Mutating a minibinder against a 5'-nucleotidase

The target is a 5'-nucleotidase from an unclassified Candidatus Izimaplasma.

Target sequence: MIFLLTNDDGYNSPKLQYTREVLEKYGTVYTIAPSKEQSAKSMSLTIGGFNFEKVDEFNYKIEGTPVDCVNFAFGGLNLRPDITISGTNAGYNIGIDTRYSGTVGACLQAQYFGSNTIALSADRRGNTILEKELEKTLQYVLENNLYSKEYTLNINFPRDTFGESKGIYLTDLDYFKFTYSPEVVGNKFKPNRSFIENKELKEGTDTWAYIEGYTSISRIKV

Starting binder: FDINDADDRQIFADELFELAEEDEDAFYDLLDYLDENPDSSEKMKKFVRFVSLMYELGIGSGEIKF

This is the structural model for those sequences.
Amino acid sequence: MIFLLTNDDGYNSPKLQYTREVLEKYGTVYTIAPSKEQSAKSMSLTIGGFNFEKVDEFNYKIEGTPVDCVNFAFGGLNLRPDITISGTNAGYNIGIDTRYSGTVGACLQAQYFGSNTIALSADRRGNTILEKELEKTLQYVLENNLYSKEYTLNINFPRDTFGESKGIYLTDLDYFKFTYSPEVVGNKFKPNRSFIENKELKEGTDTWAYIEGYTSISRIKV
Amino acid sequence: FDINDADDRQIFADELFELAEEDEDAFYDLLDYLDENPDSSEKMKKFVRFVSLMYELGIGSGEIKF
């Protein structure tokens, strides 16, 4: 099996390197990632070209976005991976946030090229759950053929404070809304997002799974 | 402070988001402490997890208000 591995945290991200090590047990891994952090870039790309560095046969650094990494892999190297993996991201990509995620954005670009795609996200600061759950979660996905060219699998591991995941839950994306109190002061815009007050969490959503301590697997279809 | 009181939750969330803007590590340390503390009610634990999630879902350079 051939994997393309990218992220938006950058090539030197410890979570990326750990994800590569796990994936290497299951196939050949091409790691093509931004040279520096590219958080919150959505599906942005670089028009006019970008520089790259070949680290070795399977490892490249891109002076660009996660989408640029995918474009380089498919267009520049003519790679046709069986699965494109974006992550594991330091932080969560749940519900509405998936629209702005460079982690998810890389997967959506690879899906456009006809790849199976998986986005991975974990606790921002620690690796406790990631180190316990990544391999067995990937085995579950592979053994059950959960991946598809028709959608991205979006996987979020619970907070490290749980110590371990309560298990895998196949979830829907939660499209909850923020309360909006926008301001314009001079030429400065402030969106001023706030809590959705006292909304009861709907069981079976990715938000609910995060709060309860499950590993969530949702489907994102463009 | 009454975790069942919406006004108290809002005030506490406001204070937590102010802390996050001043010292992000202190914010996460406090949320992790409250989440792990055996004296915290389940409602308190879920509240701090939700606050953590709301903070992480902030988009761009916008300010957080309650």
């Amino acid at each position: 099996m051939i994997f393309l591995l990218t992220n938006d945290d950058g090539y030197n991200s410890p979570k990326l390197q750990y994800t590569r090590e796990v994936l290497e047990k299951y196939g050949t891994v091409y790691t093509i990632a931004p040279s520096k952090e590219q958080s919150a870039k959505s599906m942005s790309l670089t028009i006019g070209g970008f520089n790259f560095e070949k680290v070795d046969e399977f490892n490249y650094k891109i002076e660009g976005t996660p989408v640029d990494c995918v474009n380089f892999a498919f267009g520049g190297l003519n790679l046709r991976p069986d699965i494109t993996i974006s992550g594991t991201n330091a932080g969560y990509n749940i519900g509405i946030d998936t629209r702005y995620s460079g982690t998810v954005g890389a997967c959506l670009q690879a899906q456009y090229f006809g790849s199976n795609t998986i986005a991975l996200s974990a606790d921002r600061r620690g690796n406790t759950i990631l180190e316990k759950e990544l391999e067995k979660t990937l085995q579950y996905v592979l053994e059950n053929n959960l991946y598809s060219k028709e959608y991205t699998l979006n996987i979020n591991f619970p907070r490290d404070t749980f110590g371990e995941s309560k298990g895998i839950y196949l979830t829907d994306l939660d499209y909850f809304k923020f309360t909006y109190s926008p301001e314009v002061v001079g030429n400065k815009f402030k969106p001023n997002r706030s809590f959705i007050e006292n909304k009861e969490l709907k069981e079976g959503t990715d938000t609910w799974a995060y709060i309860e301590g499950y590993t969530s697997i949702s489907r994102i279809k463009v | 402070f009454d975790i069942n009181d919406a006004d108290d939750r809002q005030i506490f969330a406001d204070e937590l988001f102010e802390l996050a803007e001043e010292d992000e590590d202190a914010f996460y340390d406090l949320l992790d402490y409250l989440d792990e503390n055996p004296d915290s009610s389940e409602k308190m634990k879920k509240f701090v997890r939700f606050v953590s999630l709301m903070y992480e879902l902030g988009i761009g350079s916008g300010e957080i208000k309650f």

Every structure and change in binding described here is a computer prediction, not a measurement.

1. What do E36I and S52A do to the starting binder? Predicted binding is essentially unchanged. In helix 2, Ile36 rests against the target's Thr161 as glutamate did. In helix 3, Ala52 lacks the hydroxyl that hydrogen-bonded to the target's Arg159, suggesting that this bond is dispensable. The starting design remains the current lead.

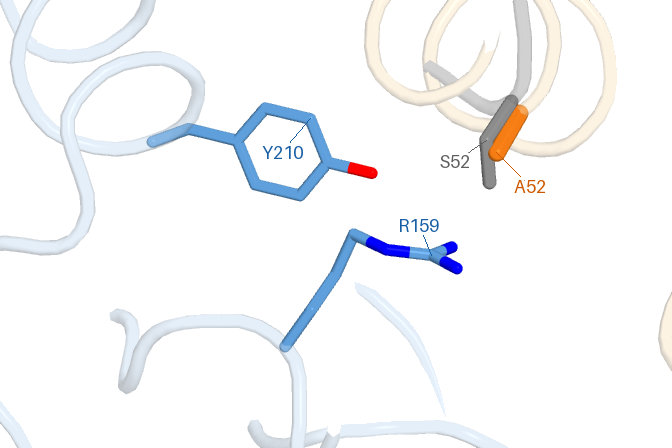
S52A beside target Arg159 and Tyr210, with the old side chain gray, the new one orange and target residues blue. Each close-up shows one of several predicted models, with close polar atoms joined by dashes; the text follows the consensus of the predictions, so the two can differ.

2. How does F17Y, in helix 1, fare? It is predicted to boost binding. Both rings lie against the target's Phe195, so the local contacts do not explain the gain. Elsewhere, the backbone of binder Arg49 acquires a hydrogen bond to target Tyr210, which may contribute. This becomes the current lead.

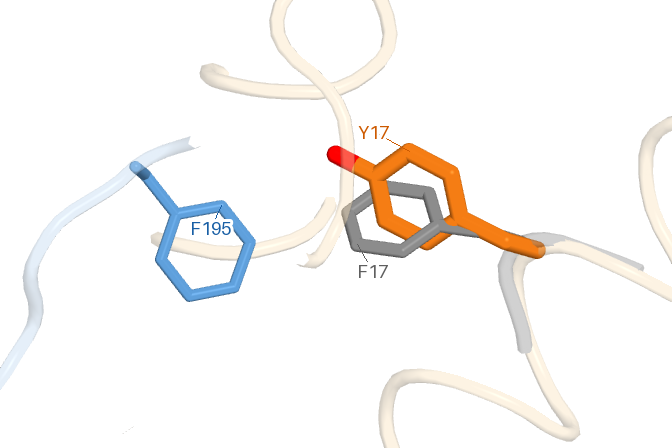
F17Y with target Phe195.

3. What happens with D32E and F50E? The pair is predicted to be highly damaging. In helix 2, Asp32 formed salt bridges with the target's Arg125 and Arg159; the longer glutamate keeps only the first and approaches the target's negative Asp123. In helix 3, Glu50 gives up phenylalanine's packing on target Phe195. Either mutation could be responsible.

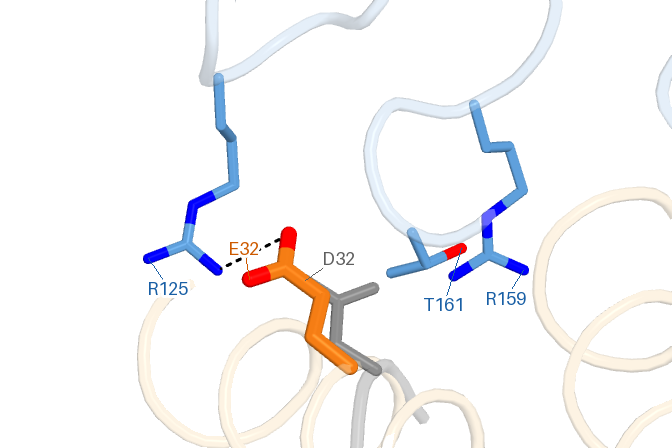
D32E with target Arg125, Arg159 and Thr161.

4. What about L53I and E56K, both in helix 3? Predicted binding is sharply reduced. Ile53 keeps leucine's contact with target Tyr210 and adds others, including Ile94 and Ile211, while Lys56 trades a salt bridge with target Arg124 for one with Asp97. However, the binder shifts, and its Asp32 and Asp35 stop packing on target Thr161. New contacts need not mean a better fit.

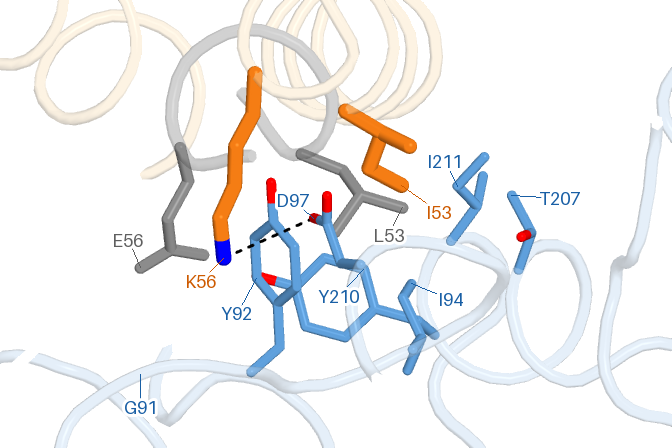
L53I and E56K with target Gly91, Tyr92, Ile94, Asp97, Thr207, Tyr210 and Ile211.

5. And if E56K comes with G58A? This is expected to hurt badly. Lys56 now puts a positive charge near the target's Arg124, formerly glutamate's partner. In the following loop, Ala58 only grazes target Arg193, as glycine did. The binder again shifts, making the charge reversal a suspect, though it is never tried alone.

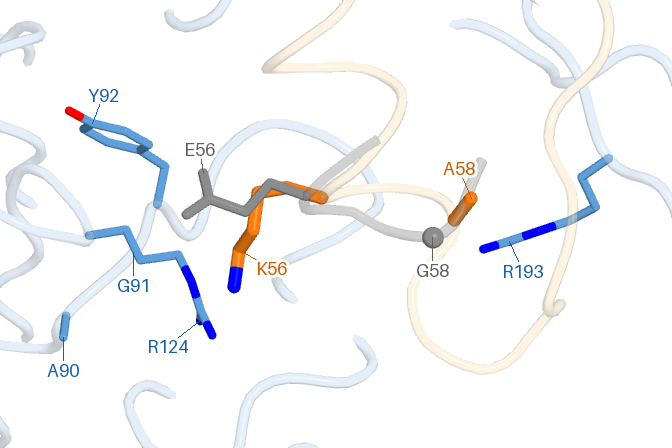
E56K and G58A with target Ala90, Gly91, Tyr92, Arg124 and Arg193.

6. What does F50K do by itself? It is predicted to impair binding. Lysine still reaches the target's Phe195, but a flexible, charged chain is probably a poorer partner for that ring than phenylalanine. Binder Arg49 also loses its backbone hydrogen bond to target Tyr210.

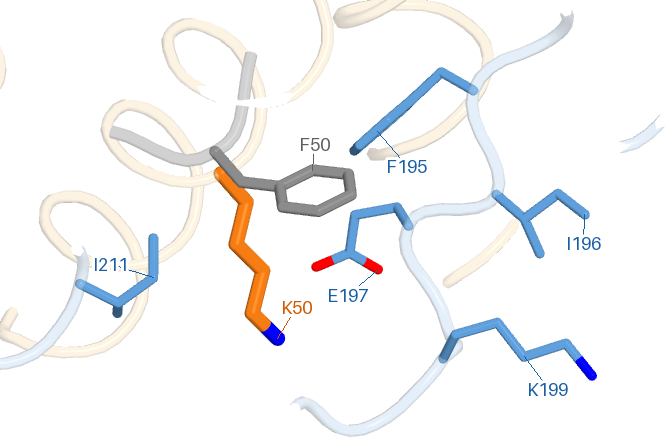
F50K with target Phe195, Ile196, Glu197, Lys199 and Ile211.

7. How does Y17R compare with the current lead? Predicted binding is reduced. Tyrosine lay against the target's Phe195, whereas arginine finds no stable partner, and binder Met54 leaves target Phe176. An aromatic ring seems to suit this hydrophobic patch better.

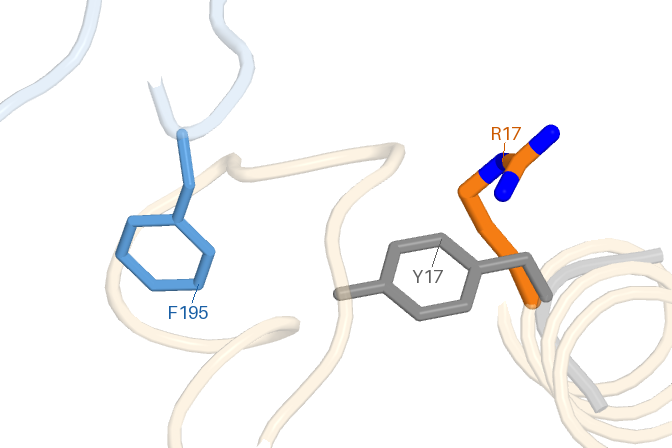
Y17R with target Phe195.

8. What is the effect of F50H? It is expected to hurt. The smaller, more polar ring contacts the target's Leu201 and Ile211 instead of Phe195. As with glutamate and lysine here, binder Arg49 loses its bond to target Tyr210, so Phe50 may help seat helix 3.

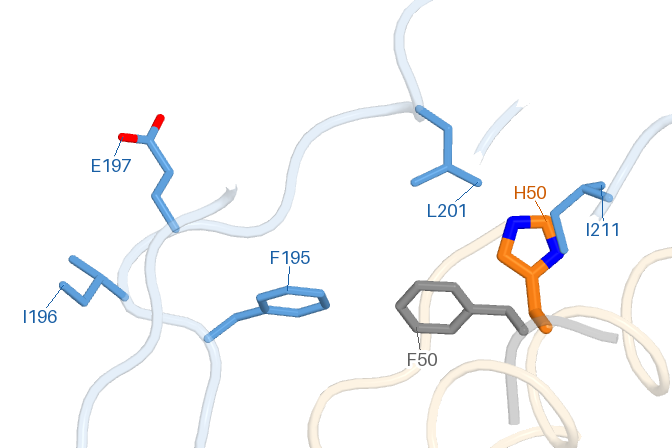
F50H with target Phe195, Ile196, Glu197, Leu201 and Ile211.

9. Where does D32E with I59S take the design? The combination is predicted to diminish binding. Glu32 again loses target Arg159 and nears Asp123. In the binder's terminal loop, Ile59 touched target Phe176, Arg193, Ser194 and Phe195; the small, polar serine retains only Phe195. Both losses are plausible causes.

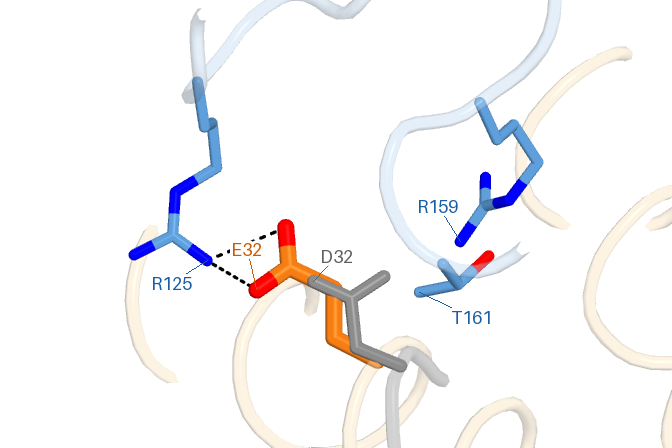
D32E with target Arg125, Arg159 and Thr161.

10. What follows from E36M and R49K? They are predicted to impair binding severely. Met36 preserves the contact with target Thr161. In helix 3, Arg49 lay against target Arg159, Phe162 and Ile211 and hydrogen-bonded to Tyr210 and the Ile211 backbone; lysine merely brushes Ile211. The likelier cause is losing arginine's broad guanidinium group, which charge alone would not replace.

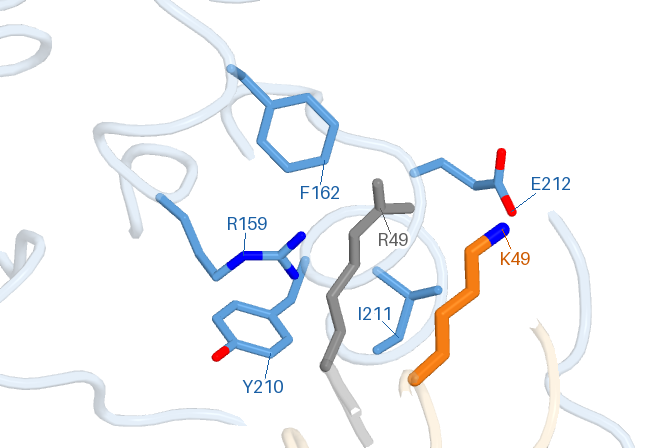
R49K with target Arg159, Phe162, Tyr210, Ile211 and Glu212.

11. What about L31A, in helix 2? It is predicted to be tolerated, with little change either way. Neither side chain makes much contact with the target's Arg159, so the interface apparently has little need for bulk here. The current lead stands.

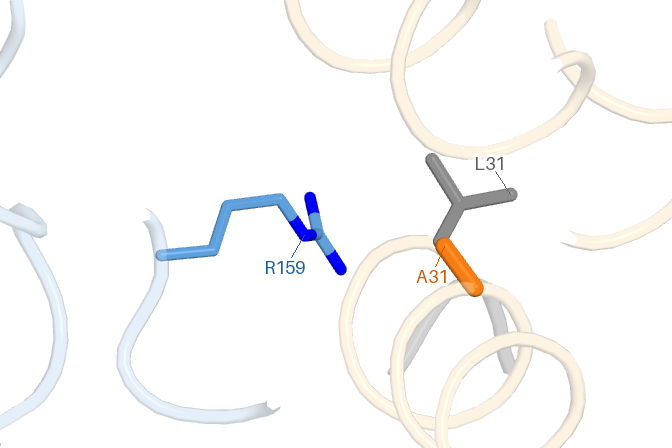
L31A with target Arg159.

12. How do S52Q and K65R fare? Predicted binding is improved. Gln52 keeps serine's hydrogen bond to target Arg159. Near the binder's end, Lys65 hardly reached target Asn198, but Arg65 lies against Ser194 and forms backbone-to-backbone hydrogen bonds with Phe195 and Glu197. This may anchor the tail along the target's strand, although neither mutation is tested separately. Both enter the current lead.

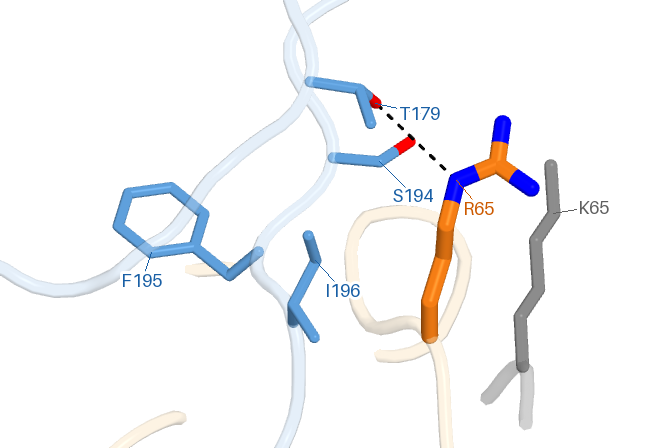
K65R with target Thr179, Ser194, Phe195 and Ile196, the old binder laid onto the new pose.

13. What do E24D and E56I bring? Together they are expected to hurt. In helix 2, Asp24 preserves the salt bridge to target Arg124. Ile56 touches target Tyr92, but its hydrocarbon side chain cannot make glutamate's hydrogen bond to that residue's backbone. Binder Arg49 also loses Tyr210 on the target. Position 56 seems the likelier source.

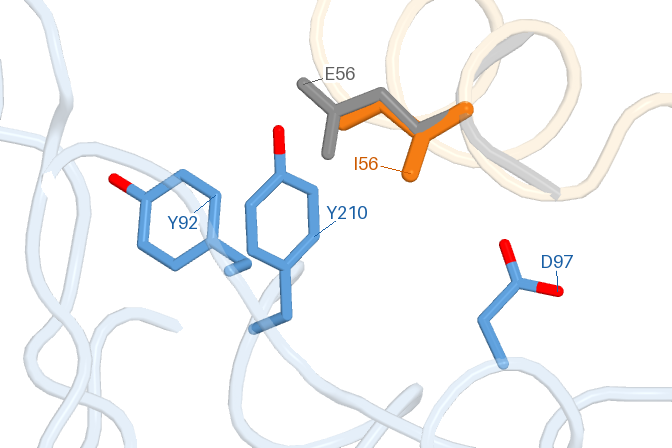
E56I with target Tyr92, Asp97 and Tyr210, the old binder laid onto the new pose.

14. What happens with R49Q and L53E? They are predicted to be very damaging. The model cannot place this variant reliably, so its contacts are unknown. It removes the arginine that gripped target Tyr210 and Ile211, and puts a charge where leucine met target Ile94 and Tyr210; either could unseat helix 3.

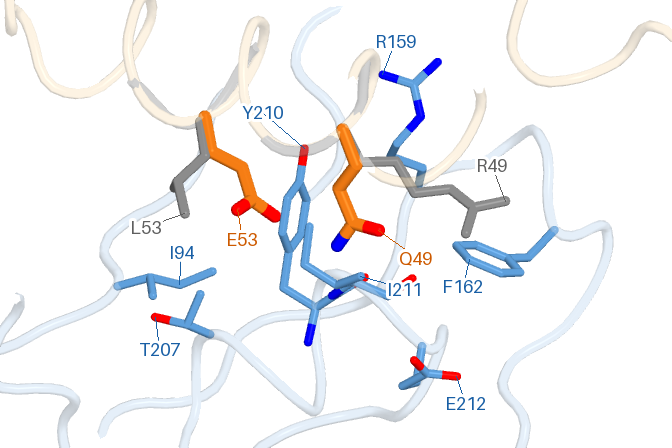
R49Q and L53E laid onto the earlier design's pose, with target Ile94, Arg159, Phe162, Thr207, Tyr210, Ile211 and Glu212.

15. And D35Y with R65F? Predicted binding is greatly reduced. In helix 2, Asp35 made a salt bridge to target Arg159 and a hydrogen bond to Thr161; the bulky tyrosine makes neither, and the binder shifts. Phe65 retains the backbone bonds to target Phe195 and Glu197, which points suspicion toward position 35.

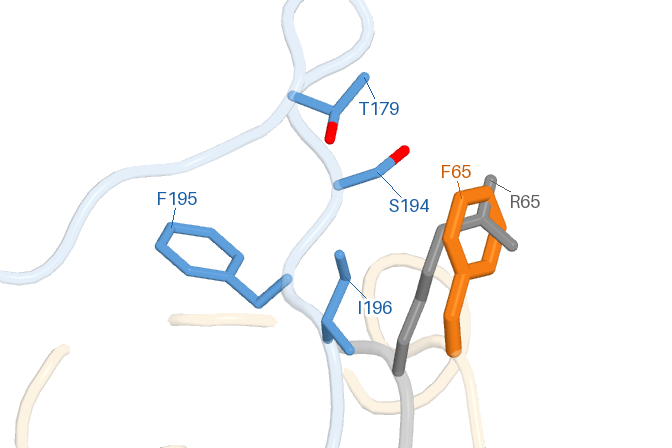
R65F with target Thr179, Ser194, Phe195 and Ile196.

16. What does D35Q do alone? It is predicted to diminish binding steeply. Glutamine still touches the target's Arg159 but loses both the salt bridge and the hydrogen bond to Thr161. With tyrosine also lacking these bonds, a short, negative side chain appears important here.

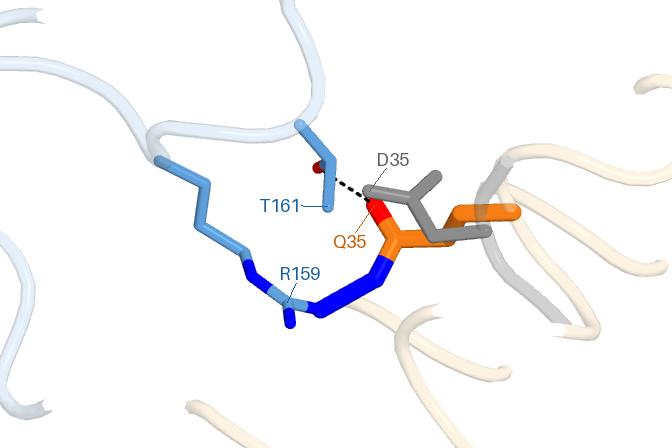
D35Q with target Arg159 and Thr161.

The best design comes from round 12. It carries F17Y, S52Q and K65R, has a confidently modelled interface, and is predicted to bind better than the start.

Final binder: FDINDADDRQIFADELYELAEEDEDAFYDLLDYLDENPDSSEKMKKFVRFVQLMYELGIGSGEIRF

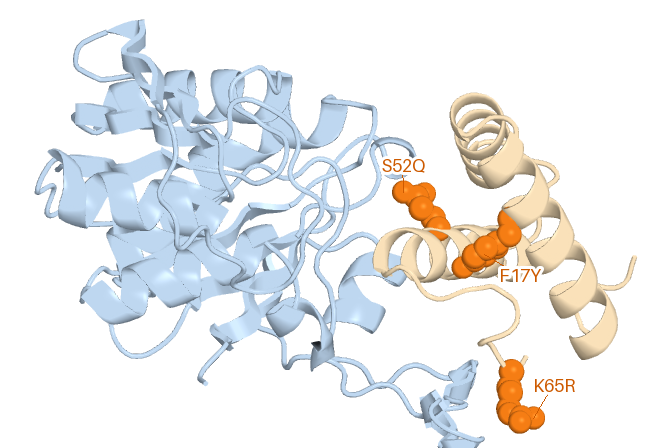
The whole final complex, with the target pale blue, the binder pale orange and side chains that differ from the start as orange spheres.

What does this target want? The predictions favor an acidic face on binder helix 2 opposite the target's Arg124, Arg125 and Arg159. Asp35 has the clearest support, and Asp32 appears preferable to glutamate. In helix 3, they favor Phe50 and, on evidence from paired mutations, Arg49 against target Tyr210 and Ile211, hydrophobic Leu53 and hydrogen-bonding Glu56. They also favor tyrosine at binder position 17, probably a hydrophobic Ile59 against target Phe195, and Gln52 together with Arg65, whose backbone pairs with the target.

Binder positions 31 and 36 look more forgiving. The changes the predictions argue against are removing the charge at 35, putting polar or charged residues at 50, placing arginine at 17 and, less certainly, replacing Arg49 or reversing the charge at 56.